Our starting design is a helical minibinder of 94 residues, and its target is a LysM domain-containing protein from Micromonosporaceae, possibly just one domain of it. How does the design sit? For now we cannot say, because the prediction finds no placement on the target that we can trust.

Here is the target: MKKLEPDSKLGGILADKPGYHNTRNRLRAQGLRWDYSIRLPRDRKGPGDAAAAIDWTFPDAQAGRFTTIARYSKRLLDAGRVRDPRTYAMREFYGNVDADHDVEGWDFVRDKAATSDDSHLWHIHISVRRAYVNDREAIDAIVSILGGESLGDWQRRWGHGPRPVTRPRTYRVRAGDTLTGIARRYRTTVNTLCRLNHISDPDVLADGQVLRLT

And here is the starting design: LSETERRVERLHKVHKELSESNDPLAKRFASFLTELFSNLKSEEDLEELVKKLPMFADFIIDNAEALLTGEYEYTEEEIDDIGQEIEEVIKIIQ

In silico complex, binder last:
């Protein structure tokens, strides 16, 4: 972070409040056992004594100049939109993407746009899934996006070739699934799923149906 | 609608969807909700519970929606853990 912007500040690493800035153990001790940041099983994994978020503050954004914060916020948003493999450990971010008075963000788990309060006009909130708080490769991947490094250069630095999308050979359809949602989850297309599975109507999908993904 | 009323409506919606699913884990989750509702004497008692414990309502709703949409792949143990939290609230009602 400081290498990218020497005047920037990191804050909120541990805060006594609801959310990912607090530890799971402290949230439970504070009577917040169902807080959104520890609500689903994926957020009940990892160390119970570690926070999972930071706030990256930009002094020029506090003075009303948003070019720098918007550059980094846009890199995170663009990475989320294309499901960049370097985002695998990210939970969410909030920032200022278009250098206006609106907060923009991304929910990396639900794969959709997100919003928050106005404090994110001058800082970027970054949270990771609690299972990954001590994962050095995951943290470096986020810094790689922020620094504008290409995916290919990051993969080479970590000794990875182009990492294949890990797909099971088949997937059992659940209630509420769509071909669009399944395609998105497994890094494929509705057209590919229809071709592999001989589906003529992509809107007709049976609960319990077994789909080939490869 | 008030926030309490929205949560109550969503609780009924997820209960119905879980109950109607062919997924055995969804049916098991629904059974815990059925037990919770059976320990409340009226819709007003459900509204009071949701007003007093809004995060518990959100816990149920968010886990139910994550199961139904496939956002998270639950194990039977994880559903039973949800059920245990519901049972603890049932004990408070009694």
């Amino acid at each position: 972070m400081k290498k990218l912007e020497p005047d920037s500040k990191l804050g909120g690493i541990l805060a006594d409040k609801p959310g990912y800035h607090n530890t799971r153990n402290r949230l439970r001790a504070q009577g917040l056992r169902w807080d959104y940041s520890i609500r689903l099983p994926r957020d009940r994994k990892g160390p119970g004594d570690a926070a999972a978020a930071i706030d990256w503050t930009f002094p020029d954004a506090q003075a009303g100049r948003f070019t720098t914060i918007a550059r980094y916020s846009k890199r995170l948003l663009d990475a989320g939109r294309v499901r960049d493999p370097r985002t695998y450990a990210m939970r969410e971010f909030y920032g200022n993407v278009d250098a206006d008075h609106d907060v923009e963000g991304w929910d990396f788990v639900r794969d959709k746009a997100a919003t928050s309060d106005d404090s994110h006009l001058w800082h970027i909130h970054i949270s990771v899934r609690r299972a990954y708080v001590n994962d050095r490769e995951a943290i470096d991947a986020i810094v790689s996006i922020l620094g504008g490094e290409s995916l290919g250069d990051w993969q080479r630095r970590w000794g990875h070739g182009p990492r294949p999308v890990t797909r099971p050979r088949t997937y059992r359809v659940r209630a509420g699934d769509t071909l669009t949602g399944i395609a998105r989850r497994y890094r494929t297309t509705v057209n590919t799923l229809c071709r592999l599975n001989h589906i003529s109507d992509p809107d007709v999908l049976a609960d319990g149906q077994v789909l080939r993904l490869t | 609608l008030s926030e309490t009323e929205r949560r109550v409506e969503r609780l009924h919606k997820v209960h119905k969807e879980l109950s109607e699913s062919n997924d055995p884990l969804a049916k098991r989750f629904a059974s815990f909700l059925t037990e919770l509702f059976s320990n409340l004497k009226s819709e007003e008692d459900l509204e009071e519970l949701v007003k007093k414990l809004p995060m518990f309502a959100d816990f149920i709703i968010d886990n139910a929606e994550a199961l139904l949409t496939g956002e998270y792949e639950y194990t039977e143990e994880e559903i039973d853990d949800i059920g245990q939290e519901i049972e603890e609230v049932i004990k408070i009602i009694q």

Every structure we discuss is computed, and every outcome comes from comparing predicted interfaces, with nothing measured. Each candidate edits the working design, our best so far, and is judged against it.

## Candidate 1: F37L and E71D

The variant with F37L and E71D shows reduced predicted binding. The binder trades an aromatic ring for a smaller leucine in its second helix and shortens an acidic side chain in a loop. Neither version settles on the target, so we have no contacts to explain the decline. We keep the starting design.

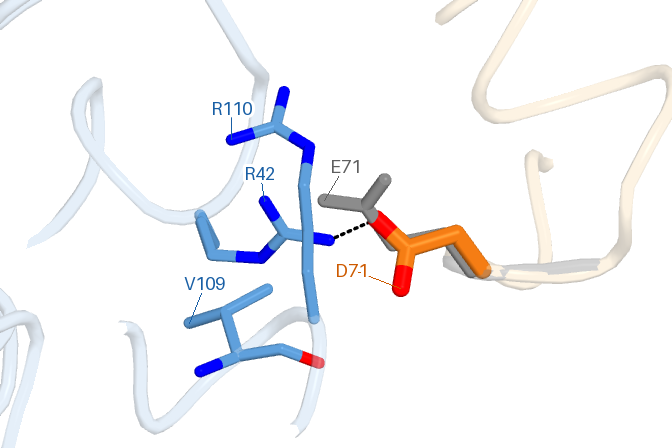
E71D near target R42, V109 and R110, with the old binder overlaid on the new pose, the old side chain gray, the new one orange and target residues blue. The close-ups each come from a single predicted structure, whose polar contacts are dashed; the text follows the consensus of the predictions, so the two can differ.

## Candidate 2: F59D and E71M

With F59D and E71M, modelled binding deteriorates versus the working design. A hydrophobic ring in the fourth helix becomes an acid, while the loop acid becomes hydrophobic. Again there is no reliable pose before or after, and we cannot divide the blame between the edits. Both are dropped.

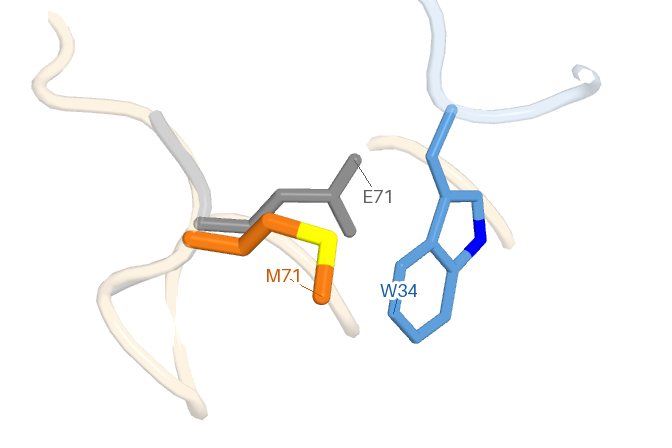
E71M with target W34, the old binder overlaid on the new pose.

## Candidate 3: V89W

There is reason to expect that V89W makes binding stronger. With tryptophan in place of valine in the fifth helix, we have a credible pose for the first time. Yet the new ring only grazes the target's W34, which hardly explains the gain. Perhaps its bulk helps arrange the binder's own helices. This becomes the working design.

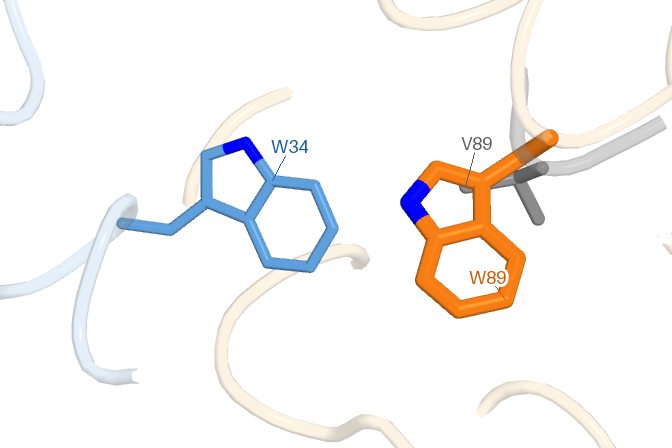
V89W with target W34.

## Candidate 4: T69L and Y72E

The variant carrying T69L and Y72E is predicted to bind the target better. Position 69, in the fourth helix, makes no consistent target contact as either residue. In the loop that follows, Y72 rests against the target's P41 and R42 and hydrogen bonds to its K45. Glutamate gives up that bond, but lies along L40, P41 and R42 and forms salt bridges with R42 and R129.

Nearby, the binder's D62 gains a salt bridge to target R110, and its E73 gains a backbone hydrogen bond with R42. Its N63 stops packing on L40, and its E71 loses a salt bridge to R42. An acid among arginines is an appealing explanation, but the edits arrive together, so neither gets sole credit. We carry both forward.

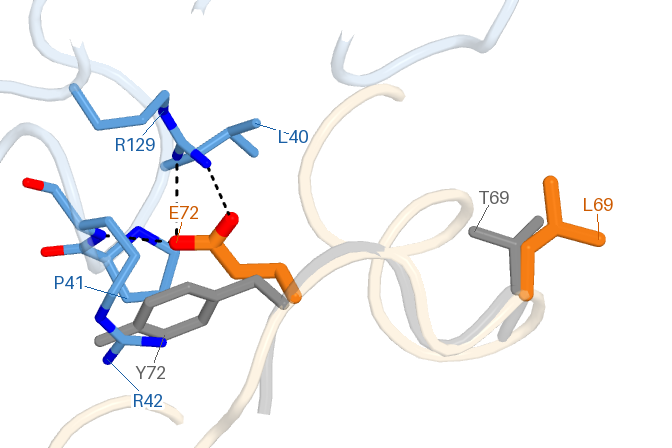
Y72E and T69L with target L40, P41, R42 and R129, the old binder overlaid on the new pose.

## Candidate 5: F59K

Following F59K, the target is expected to be bound far worse than by the working design. Look at what F59 does: from the fourth helix, it packs against the target's W34, R39 and R44. A flat ring suits both tryptophan and the flat ends of arginines. Lysine removes the ring and brings positive charge to a positive patch, which may be why the pose becomes uncertain. F59 stays.

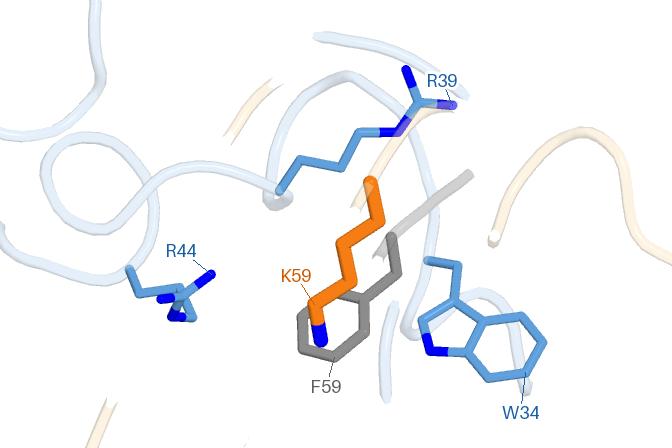
F59K with target W34, R39 and R44.

## Candidate 6: Y74K

The Y74K variant shows sharply reduced binding in the prediction. The binder's loop residue Y74 lies against target P41, and aromatic rings make good partners for proline. With lysine, no dependable pose remains. The cause could be the missing ring, the added charge or both. We keep the tyrosine.

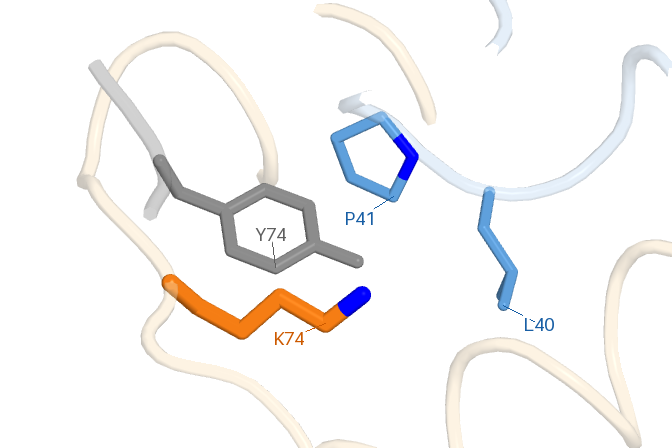
Y74K with target L40 and P41.

## Candidate 7: N63Y

With N63Y, computed binding falls far below that of the working design. N63, in the binder's fourth helix, hydrogen bonds to the backbone of target R39. Tyrosine can make hydrogen bonds too, but its hydroxyl sits much farther out, on a bulky ring. It probably cannot reproduce that close fit, and the model no longer places the binder with confidence. N63 remains.

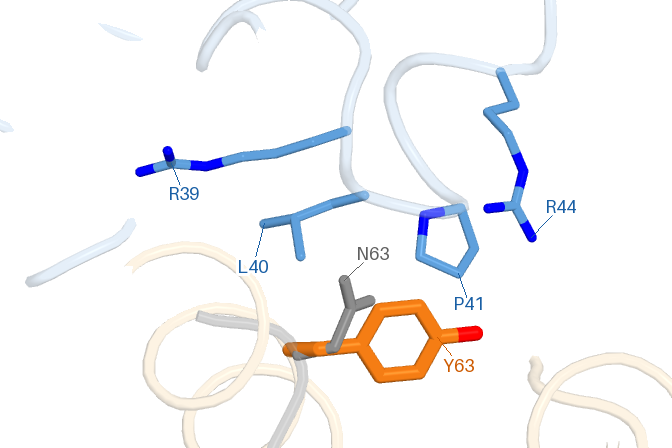
N63Y with target R39, L40, P41 and R44.

## Candidate 8: F59W

We have reason to expect that F59W makes binding much weaker. This time the side chain facing the target's W34, R39 and R44 stays aromatic, and still we lose the pose. So having a ring is apparently not enough. Taken with the lysine result, this suggests a site that suits the particular size and shape of phenylalanine, which we retain.

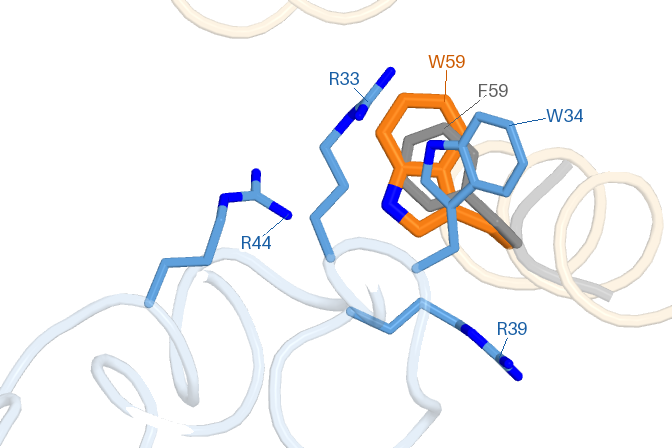
F59W with target R33, W34, R39 and R44.

## Candidate 9: N63V and E85D

The variant with N63V and E85D is predicted to bind far worse. Valine has no polar group to take over the bond from N63 to the target's R39 backbone. Meanwhile E85, in the fifth helix, forms salt bridges with target R33 and R44 and a hydrogen bond with W34. Aspartate keeps the charge but may not reach those partners. Either edit could account for the loss of a clear pose, and we take neither.

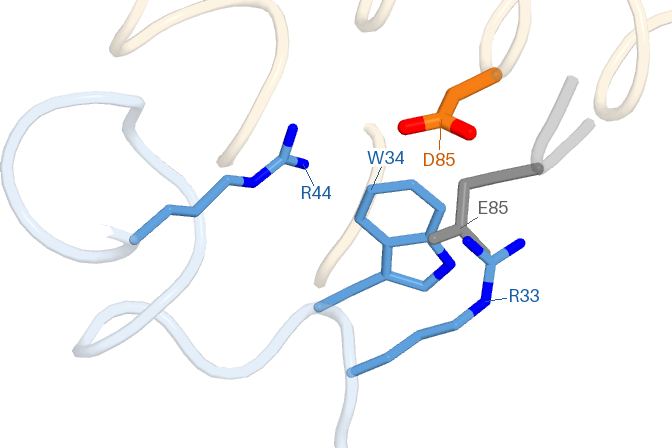
E85D with target R33, W34 and R44.

## Candidate 10: D58A and F59W

Following D58A and F59W, we expect the target to be bound much more poorly. Alanine removes the salt bridge from the binder's D58 to target R39, while tryptophan next door in the fourth helix replaces the ring that meets W34, R39 and R44. No convincing pose emerges. Since F59W does this alone, we learn little about D58, except that trimming it offers no rescue. The working design stands.

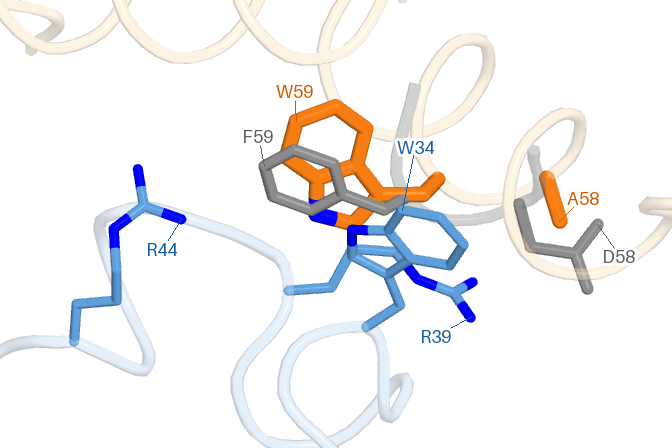
F59W and D58A with target W34, R39 and R44.

## Candidate 11: A66G

The A66G variant shows reduced modelled binding, though a pose survives. A66, in the fourth helix, just brushes target L40, whereas glycine just brushes R110. The backbone hydrogen bond with target R42 also passes from the binder's E73 to its E71. These small changes don't clearly explain the result, but glycine tends to loosen helices and may unsettle the adjoining loop. We keep alanine.

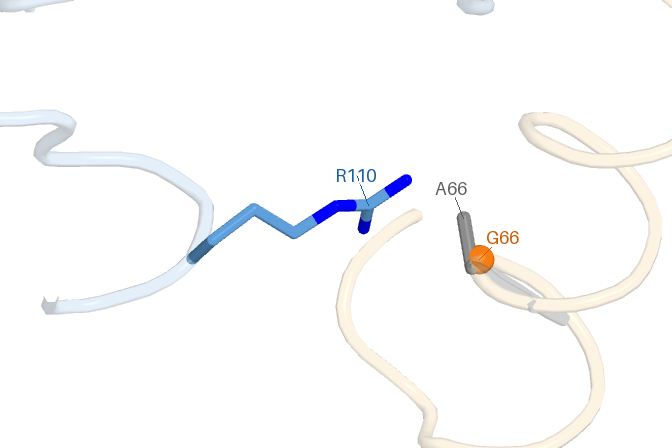
A66G with target R110, the old binder overlaid on the new pose.

## Candidate 12: Y74T

With Y74T, predicted binding deteriorates steeply. Threonine keeps a hydroxyl in this binder loop, but lacks the broad face that tyrosine lays on target P41, and the placement becomes unreliable. Notice that threonine is neutral. Charge alone therefore cannot explain both replacements here, and the likelier common cause is the missing ring. Y74 stays.

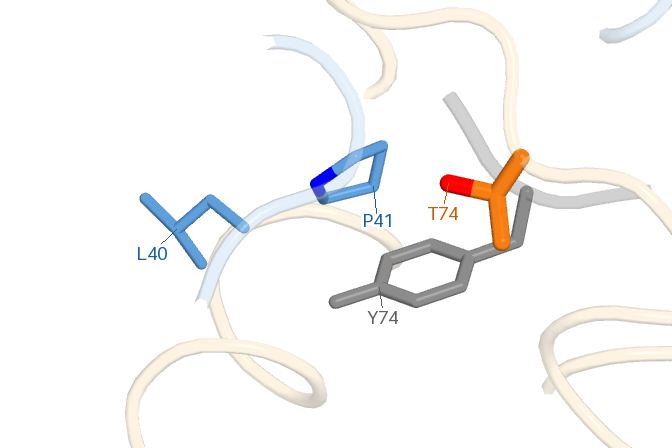
Y74T with target L40 and P41.

## Candidate 13: E88K

We can expect E88K to make binding far weaker. E88, in the binder's fifth helix, forms a salt bridge with target R33. Reversing the charge presumably turns that attraction into repulsion, and the prediction no longer settles on a pose. We hold on to the glutamate.

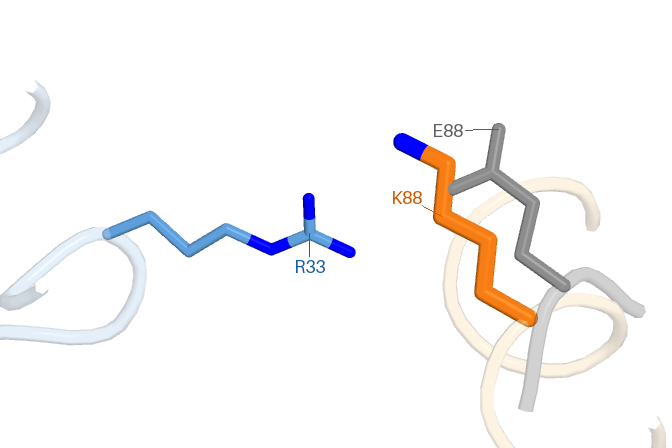
E88K with target R33, the variant overlaid on the earlier design's pose.

## Candidate 14: I92E

The I92E variant binds the target better, according to the model. Near the end of the fifth helix, neither isoleucine nor glutamate keeps a steady contact with the target, so contacts don't explain this one. Extra negative charge might help at a distance, given the basic surface opposite. I92E joins the working design.

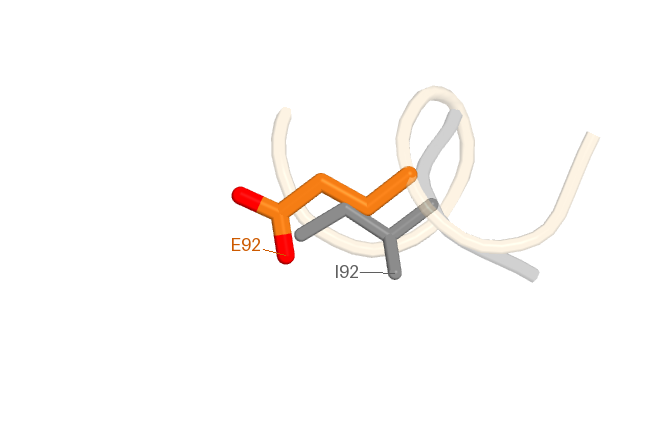
I92E, with the old binder overlaid on the new pose and no target residue close enough to draw.

## Candidate 15: E78D

Following E78D, the target is predicted to be bound better than by the working design. Both acids, early in the fifth helix, pack against target P41 and form a salt bridge with K45. What changes is the pose: the binder shifts, its D81 gains a salt bridge to target R44, and its E73 loses the backbone hydrogen bond with R42. The shorter side chain may let the helix seat more favorably. We keep it.

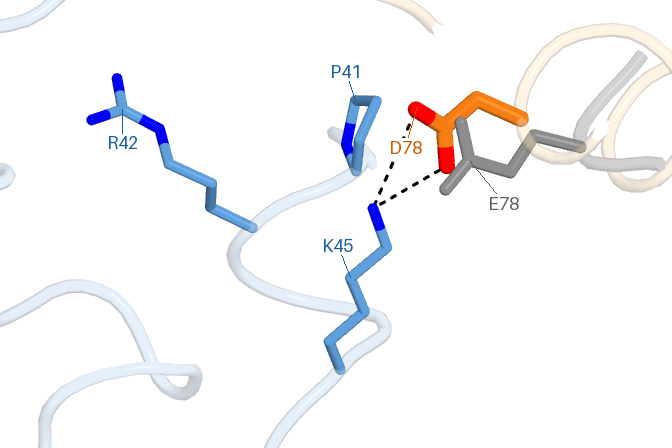
E78D with target P41, R42 and K45.

## What this target wants

Our best design combines T69L, Y72E, E78D, V89W and I92E. It has a confidently modelled interface and is predicted to bind far better than the start.

Here is its sequence: LSETERRVERLHKVHKELSESNDPLAKRFASFLTELFSNLKSEEDLEELVKKLPMFADFIIDNAEALLLGEEEYTEEDIDDIGQEIEEWIKEIQ

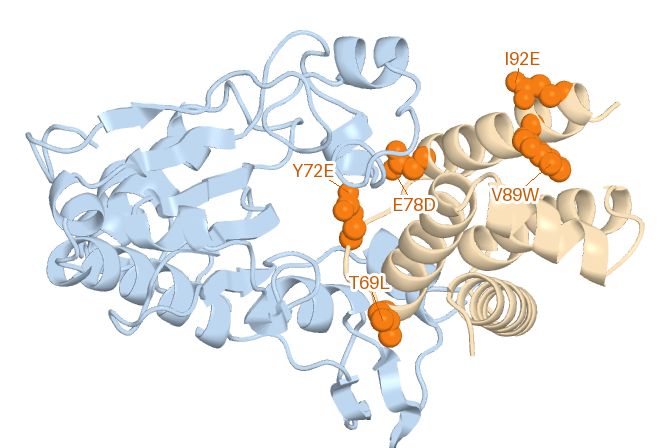
The final complex, with the target pale blue, the binder pale orange and side chains that differ from the start as orange spheres.

The predictions favor an acidic face on the binder's fourth helix, fifth helix and connecting loop, matched to the target's basic side chains. Binder D62 pairs with R39 and R110, E71 with R110, and E72 with R42 and R129. Along the fifth helix, D78 meets K45, D81 meets R44, E85 meets R33 and R44, and E88 meets R33. Farther away, D23 reaches R195. Length appears to matter too, with aspartate preferred at 78.

Among those charges, the predictions favor a few well-fitted neutral side chains. Binder M55, F56 and F59 cover target W34, with phenylalanine preferred at 59. Tyrosine at 74 lies on P41, and a compact asparagine at 63 bonds to the R39 backbone. They also favor tryptophan at 89 and glutamate at 92, for reasons the contacts leave open.

What should we avoid? The predictions argue against lysine at 59, 74 or 88, extra bulk at 59 or 63, losing the ring at 74, and glycine at 66.